Q: What surface of the target does this binder cover?

A: The target is the ubiquitin thioesterase OTU from Poaceae, the grasses, or possibly one domain of it. The 74-residue minibinder lies across a helical patch of aromatic and acidic side chains, an exposed strand edge and the neighbouring loops. All structures and binding outcomes here are computed, and none comes from an assay.

Q: The target sequence is: MASAEVPVDNNIDSTQPAESSANLSHGKKVFTDYSVTGIPGDGRCLFRSVAHGACIRSGKPIPNEDLQRKLADELRTMVADEFIKRRAETEWFVEGDFDTYVSQIRKPHVWGGEPELFMASHVLQMPITVYMHDKEAGGLIAIAEYGQEYGTEAPIQVLYHGYGHYEALQIPGKGGPRSRL

The starting binder is: SLLQRRTRIYRQLTRNLTNIAETILRNAGGNPSPRQRRAVDRILGRIERDPPKFERWERQYRREQRRRRGRHHQ

Here is the predicted structure of the unmutated complex.
């Protein structure tokens, strides 16, 4: 439980006003109407966030804690297997020895990152879009997209905090369930 | 082909990683914390570059990092 990423930032959800700018930030649309599902900082956060979004995208119930953890661990294993399946086309992206990298990512407490998002999109055959806060604009911007070959509509949405922590995200009209109007 | 597929994937992931690093730097407001700097440096360590684009981006990043380190960096 070494996620000390936002002790002061725990007040963000309660009091911070949304930046009122509705413009583009460096060519990216800024989203100020969204909801975040808190995800434990237990080393599974990427996999938890993606699994949560996959359930929403598939029209399944939001998983409770036990199911979310189980789905996250299952996704991690499938992602590790996907690296092996796709070694010839993805080995260049992992740092260090490929077999060692894959063996590390199989461990339940090891943090996932960008390579695991790429593989997760293939495992799930679903697009994934990563968002970050744009502090200047006071909202979220899309910073990374994976799995576009599986479509661009209703991607799994995750929020990246900039230091390895991920949370599940819903932006109305962008991904997951149809939340129009 | 495999070579074409690797090239496409490389360019896609490099673009994604570049966006992340740029966003971290913008959020730092010209004064990245040690944690923010480590996050950006980790991203750079992962990028296998298309030499012209990555070299250009890397020079721009290092110039901005020096410029922002104390507001009076040159």

I'll call the best design so far the reference, beginning with this one. Binder Arg35, in helix 2, rests against target Tyr163. Would Arg35→Leu help or hurt the interaction?

A: Neither, really, in the prediction. Leucine makes no lasting contact with the target, which suggests that the Tyr163 contact contributes little. The reference keeps Arg35.

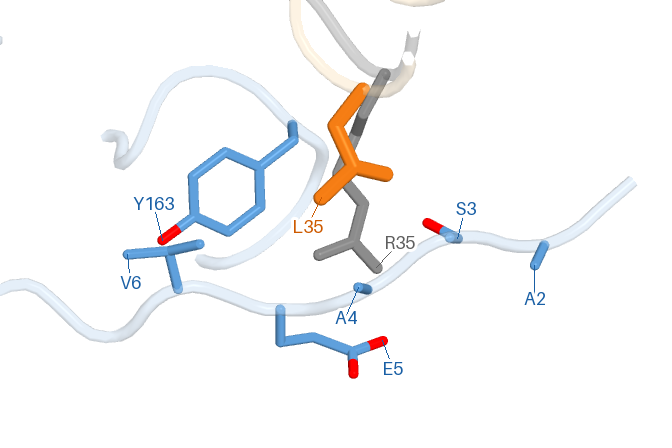
Arg35→Leu near target Tyr163, with the old side chain gray, the new one orange and target residues blue. In every panel, a dashed line is a polar contact in that particular model; some don't hold up in repeat predictions, and the text doesn't count them.

Q: Binder Arg5, in helix 1, has no stable partner on the target. Is Arg5→His a gain or a loss?

A: Seemingly neither; the prediction is a wash. Histidine only grazes target Glu89, probably too lightly to matter, and is not carried forward.

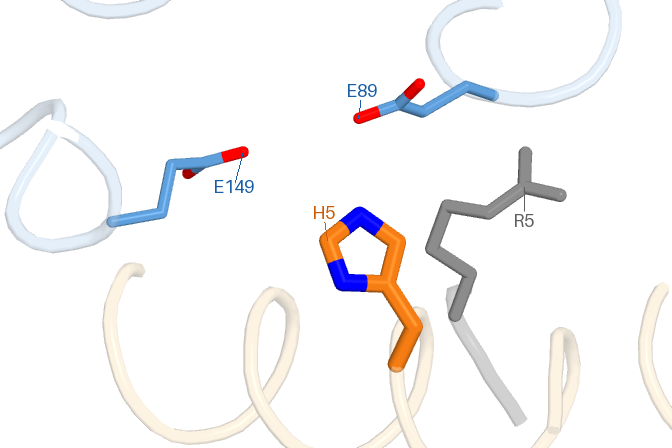
Arg5→His with target Glu89 and Glu149.

Q: Binder Glu48, in helix 2, also makes no regular contact. Give me a call on Glu48→Tyr: keep, cut, or indifferent?

A: Indifferent; predicted binding is flat. Tyrosine doesn't reach the target either, so its ring presumably has nothing there to bury itself against. Glu48 stays.

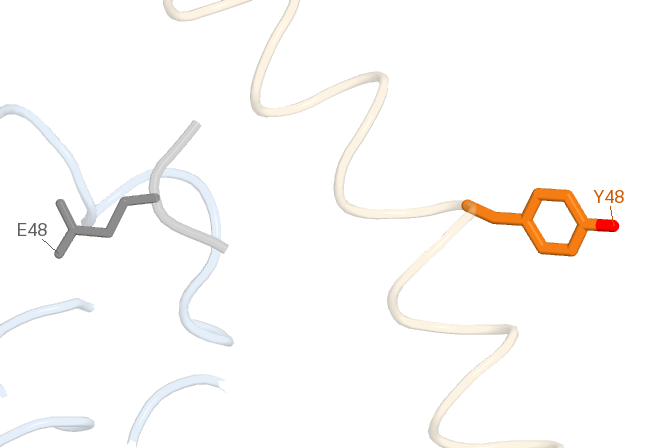
Glu48→Tyr, with the old binder laid onto the new pose and no target residue close enough to draw.

Q: Asp50 is another binder residue in helix 2 without a settled contact. Does Asp50→Leu make a better or a worse binder?

A: A better binder, as modelled, and this design becomes the reference. Leucine settles against target Trp92 and Phe93. A carboxylate is costly to strip of water, whereas a hydrocarbon side chain readily covers aromatic rings, which likely explains the gain. Helix 1 contacts shift too: binder Ile9 picks up target Phe93, for example, while binder Leu13 loses target Trp92 and Tyr146.

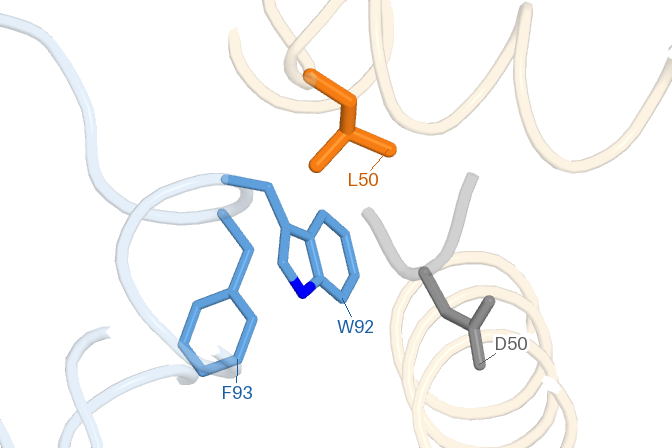
Asp50→Leu beside target Trp92 and Phe93, with the old binder laid onto the new pose.

Q: Binder Arg8, in helix 1, doesn't engage the target. Is the design worse than the reference after Arg8→Tyr?

A: No, it is expected to bind about the same. Tyrosine finds no partner either, and the contacts gained and lost along helix 2 seem to make little net difference. Arg8 remains.

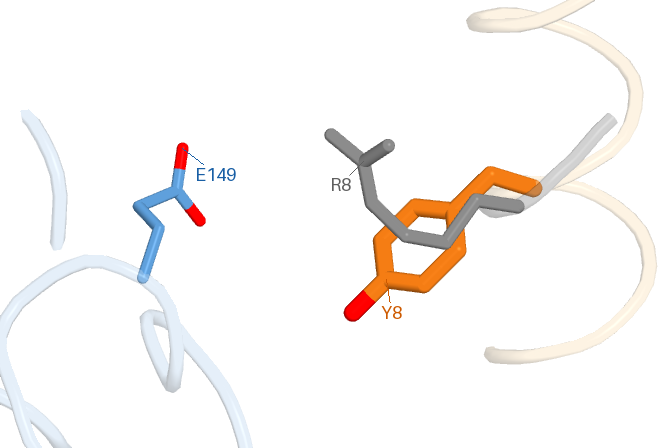
Arg8→Tyr with target Glu149.

Q: Binder Gln12, in helix 1, touches target Phe118 and hydrogen-bonds to the backbone of target Glu145. Does Gln12→Asp improve binding?

A: No, it's predicted to be roughly neutral. Aspartate gives up both contacts, so glutamine apparently earns little from them, perhaps because its hydrogen bond merely replaces one to water. The reference is unchanged.

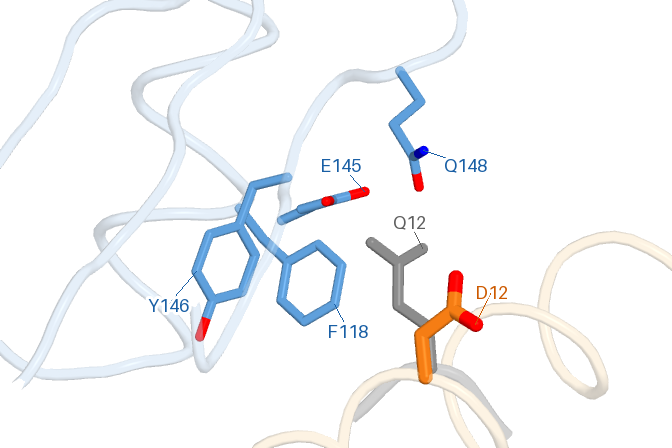
Gln12→Asp with target Phe118, Glu145 and Tyr146.

Q: Further along helix 1, binder Ile20 sits against target Met132, Ile143 and Tyr160. Would Ile20→Met help or hurt?

A: Neither, by the computed result. Methionine keeps Ile143 and Tyr160 and trades Met132 for target Glu114. One nonpolar side chain seems to serve as well as the other, and isoleucine stays.

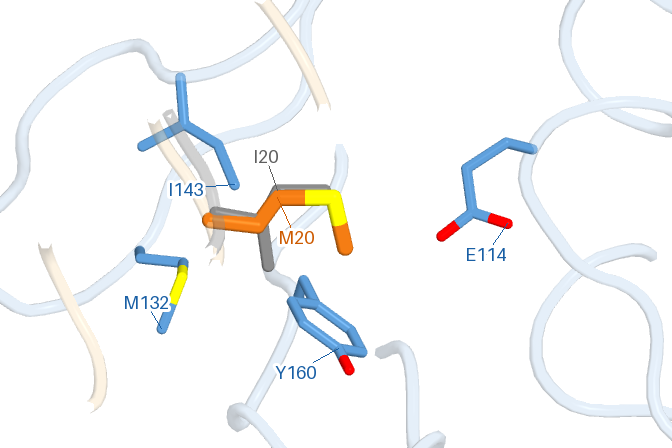
Ile20→Met among target Glu114, Met132, Ile143 and Tyr160.

Q: Binder Leu50 now covers target Trp92 and Phe93. In your view, is Leu50→Ile a gain or a loss?

A: A wash, according to the prediction. Isoleucine holds Trp92 but no longer meets Phe93, which suggests that a nonpolar contact with Trp92 is the main need here. Leucine is retained.

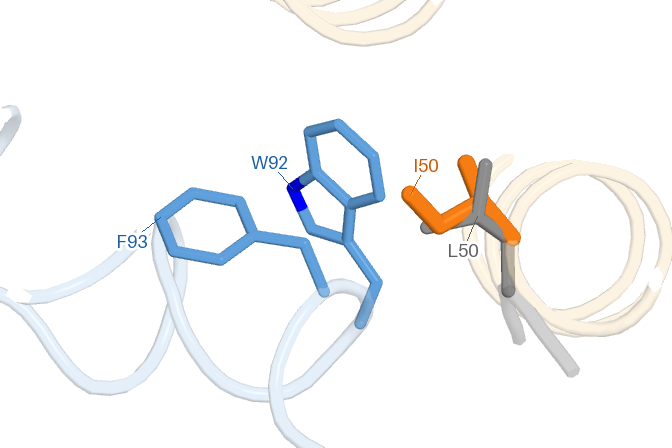
Leu50→Ile beside target Trp92 and Phe93.

Q: Back to binder Ile20, against target Met132, Ile143 and Tyr160. Keep, cut, or indifferent on Ile20→Arg?

A: Indifferent; modelled binding is level, so Ile20 remains. Arginine still lies along Ile143 and Tyr160, and adds a salt bridge to target Glu114 and a hydrogen bond to target Tyr166. The cost of partly burying a charge may offset these, as may the lost salt bridge between binder Arg46 and target Glu95.

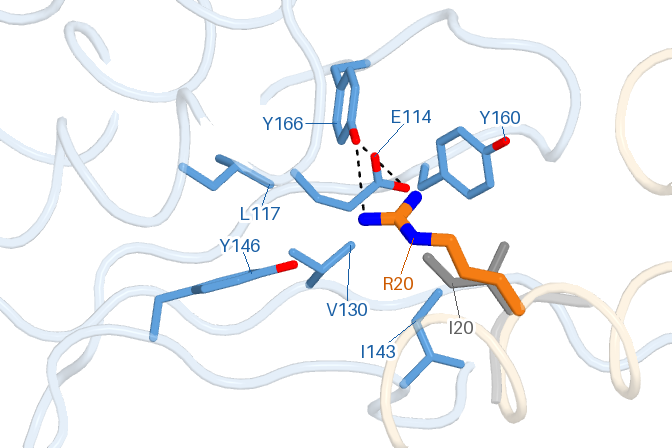
Ile20→Arg among target Glu114, Ile143, Tyr160 and Tyr166.

Q: Binder Gln12 still meets target Phe118 and the Glu145 backbone. Does Gln12→Met turn this into a better or a worse binder?

A: A better one, the prediction says, so Met12 joins Leu50 in the reference. Methionine drops the hydrogen bond and lies against target Phe118 and Tyr146. Its flexible, nonpolar chain probably suits those rings better than an amide does. Elsewhere, binder Asn16 gains target Tyr146, binder Ile24 gains target Met132, and binder Arg42 pairs with target Glu114, though some other contacts lapse.

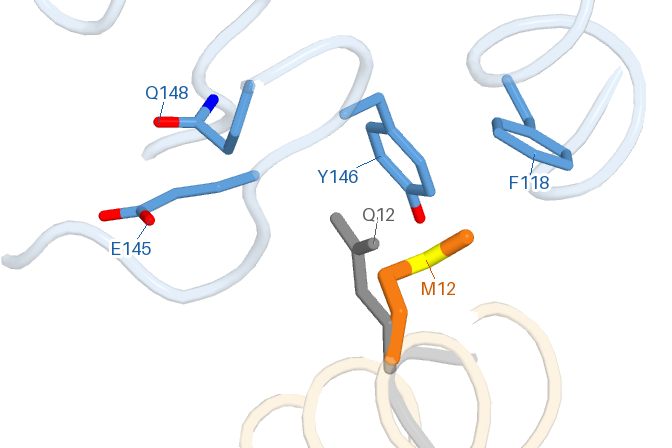
Gln12→Met with target Phe118, Glu145 and Tyr146.

Q: In this reference, binder Arg5 forms a salt bridge with target Glu89. Is the binder worse after Arg5→Gly?

A: Yes, it is predicted to bind worse, and Arg5 stays. The salt bridge disappears, as does the contact of binder Leu2 with target Ala88. Glycine also tends to loosen helices. Histidine is tolerated in the starting design, which has no such bridge to lose, so the cause could be the missing charge, a less stable helix or both.

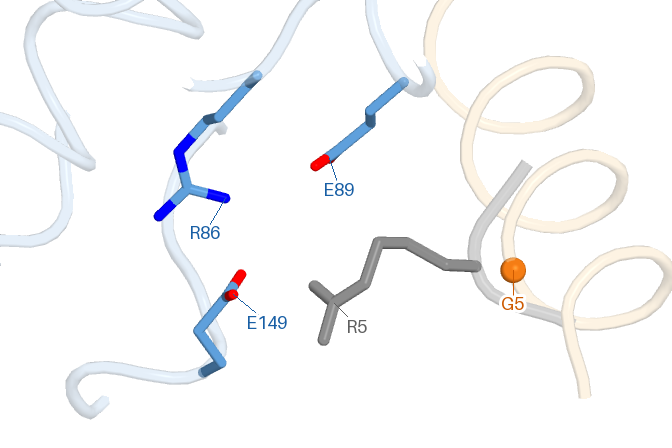
Arg5→Gly with target Arg86, Glu89 and Glu149.

Q: Binder Arg26, late in helix 1, leans on target His26 and hydrogen-bonds to it. Does Arg26→Ser improve binding?

A: No, the computed effect is roughly neutral. Serine loses the histidine and just brushes target Glu136, so this loop contact looks dispensable. The reference keeps arginine.

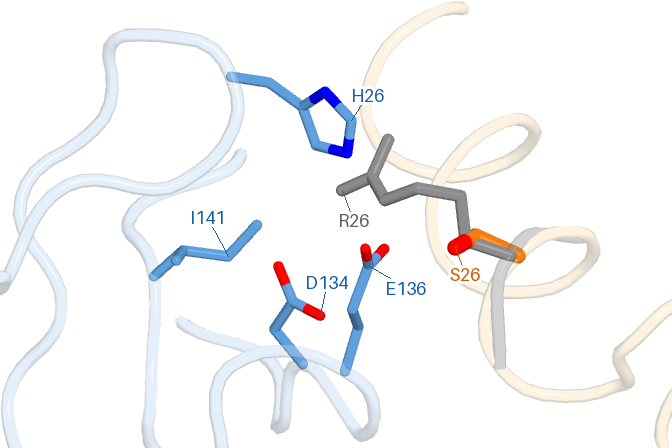
Arg26→Ser with target His26, Asp134 and Glu136.

Q: Binder Ile20 now contacts target Glu114, Ile143 and Tyr160. Would Ile20→Tyr help or hurt?

A: Neither, really, as modelled. Tyrosine keeps those partners, reaches target Ala144 and hydrogen-bonds to target Tyr166. The site appears to have room for a ring without rewarding it, and the replacement is not adopted.

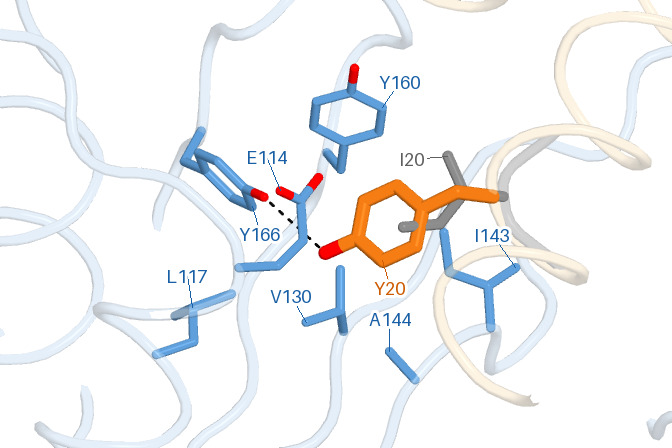
Ile20→Tyr among target Glu114, Ile143, Ala144, Tyr160 and Tyr166.

Q: Binder Phe54, in helix 2, rests on target Trp92. Is Phe54→Thr a gain or a loss?

A: Seemingly a loss in predicted binding, so Phe54 stays. Threonine scarcely reaches Trp92, and the salt bridge from binder Lys53 to target Glu95 is among the other contacts lost. A small polar side chain probably cannot cover the tryptophan as a phenyl ring does.

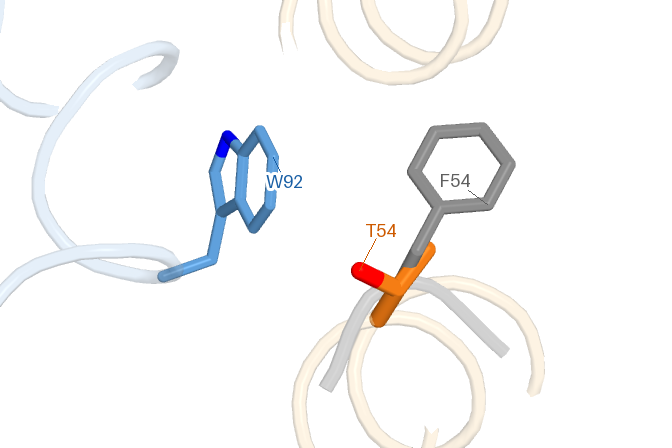
Phe54→Thr beside target Trp92.

Q: With binder Ile20 still against target Glu114, Ile143 and Tyr160, what is your call on Ile20→Phe?

A: Indifferent; expected binding is flat, and the reference stands. Phenylalanine adds target Val130 and Ala144 to the existing partners. The contacts don't explain why the extra packing brings no benefit.

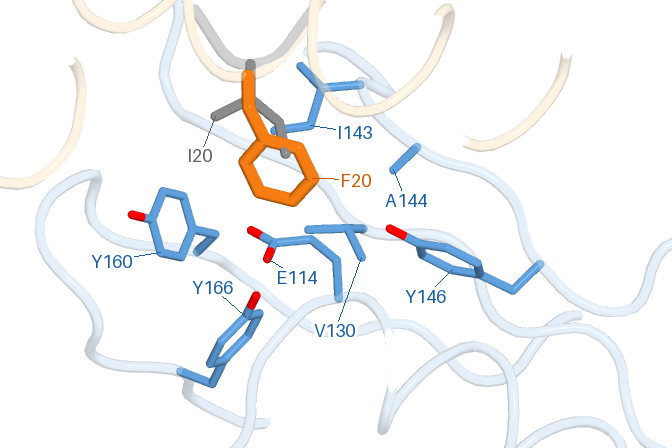
Ile20→Phe among target Glu114, Val130, Ile143, Ala144 and Tyr160.

Q: Binder Asn16, midway along helix 1, touches target Ala144 and Tyr146 and hydrogen-bonds to the Glu145 backbone. Does Asn16→Met give a better or a worse binder?

A: A far worse binder in the prediction, so Asn16 is retained. Methionine lies against the same stretch of strand but loses the hydrogen bond. A strand edge exposes polar backbone groups that an amide can satisfy, and covering them with a nonpolar chain is likely costly. The salt bridges from binder Arg42 and Lys53 also go.

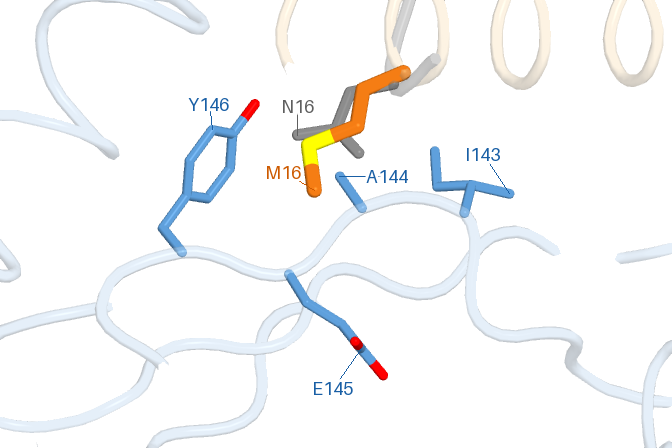
Asn16→Met along target Ile143, Ala144, Glu145 and Tyr146.

Q: Binder Met12 lies on target Phe118 and Tyr146. Is the design worse than the reference after Met12→Trp?

A: Yes, it is computed to bind far worse, and Met12 stays. Tryptophan keeps both rings and even hydrogen-bonds to the backbone of target Glu145, so its own contacts don't explain the drop. Its rigid bulk may unseat helix 1, since binder Leu2, Ile9 and Asn16 lose target Ala88, Phe93 and Tyr146, respectively.

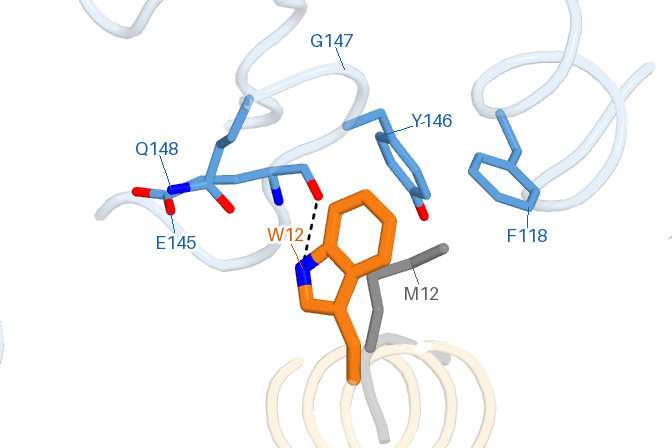
Met12→Trp with target Phe118, Glu145 and Tyr146.

Q: Binder Arg6, in helix 1, touches target Trp92 and hydrogen-bonds to the backbone of target Ala88. Does Arg6→Val improve binding?

A: Yes, predicted binding improves, and Val6 enters the reference. Valine gives up the hydrogen bond but stays on Trp92. Binder Trp57 now meets that ring too, while binder Leu50 loses target Phe93. A compact nonpolar side chain may let the two helices close more snugly around Trp92.

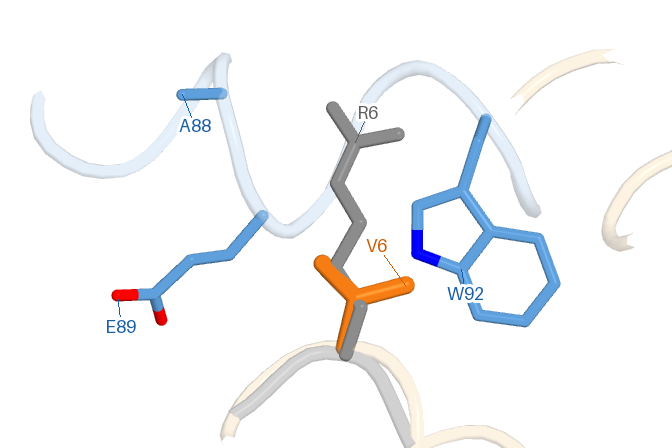
Arg6→Val with target Ala88, Glu89 and Trp92.

Q: Which design is best overall?

A: The one carrying Arg6→Val + Gln12→Met + Asp50→Leu. It is predicted to bind far better than the start, and its interface is modelled with confidence.

Its sequence is: SLLQRVTRIYRMLTRNLTNIAETILRNAGGNPSPRQRRAVDRILGRIERLPPKFERWERQYRREQRRRRGRHHQ

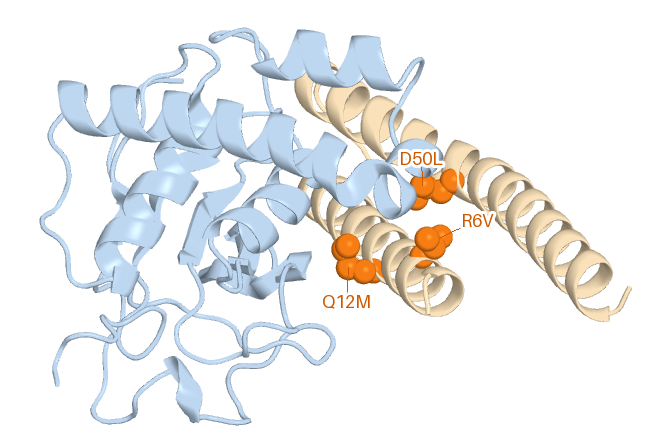
The whole final complex, with the target pale blue, the binder pale orange and the side chains that differ from the start as orange spheres.

Q: What does this target want from a binder?

A: The predictions favor nonpolar cover for its aromatic patch. Binder Val6, Ile9, Tyr10, Leu50, Phe54 and Trp57 surround target Trp92, while binder Ile9, Met12 and Leu13 between them cover target Phe93, Phe118 and Tyr146. Position 6 does well with a compact nonpolar residue, 50 with leucine or isoleucine, 54 with an aromatic ring and 12 with flexible methionine.

Along the target's strands and adjoining loop, they favor amides that bond to backbone. Binder Asn16 is the clearest case; Asn19 and Asn27 make similar bonds, though no replacement tests them. Binder Arg5 supplies a positive charge opposite target Glu89.

They disfavor tryptophan at binder position 12, methionine at 16, threonine at 54 and glycine at 5. Position 20 accepts varied large side chains without a predicted gain, and the replacements at 8, 26, 35 and 48 make little difference.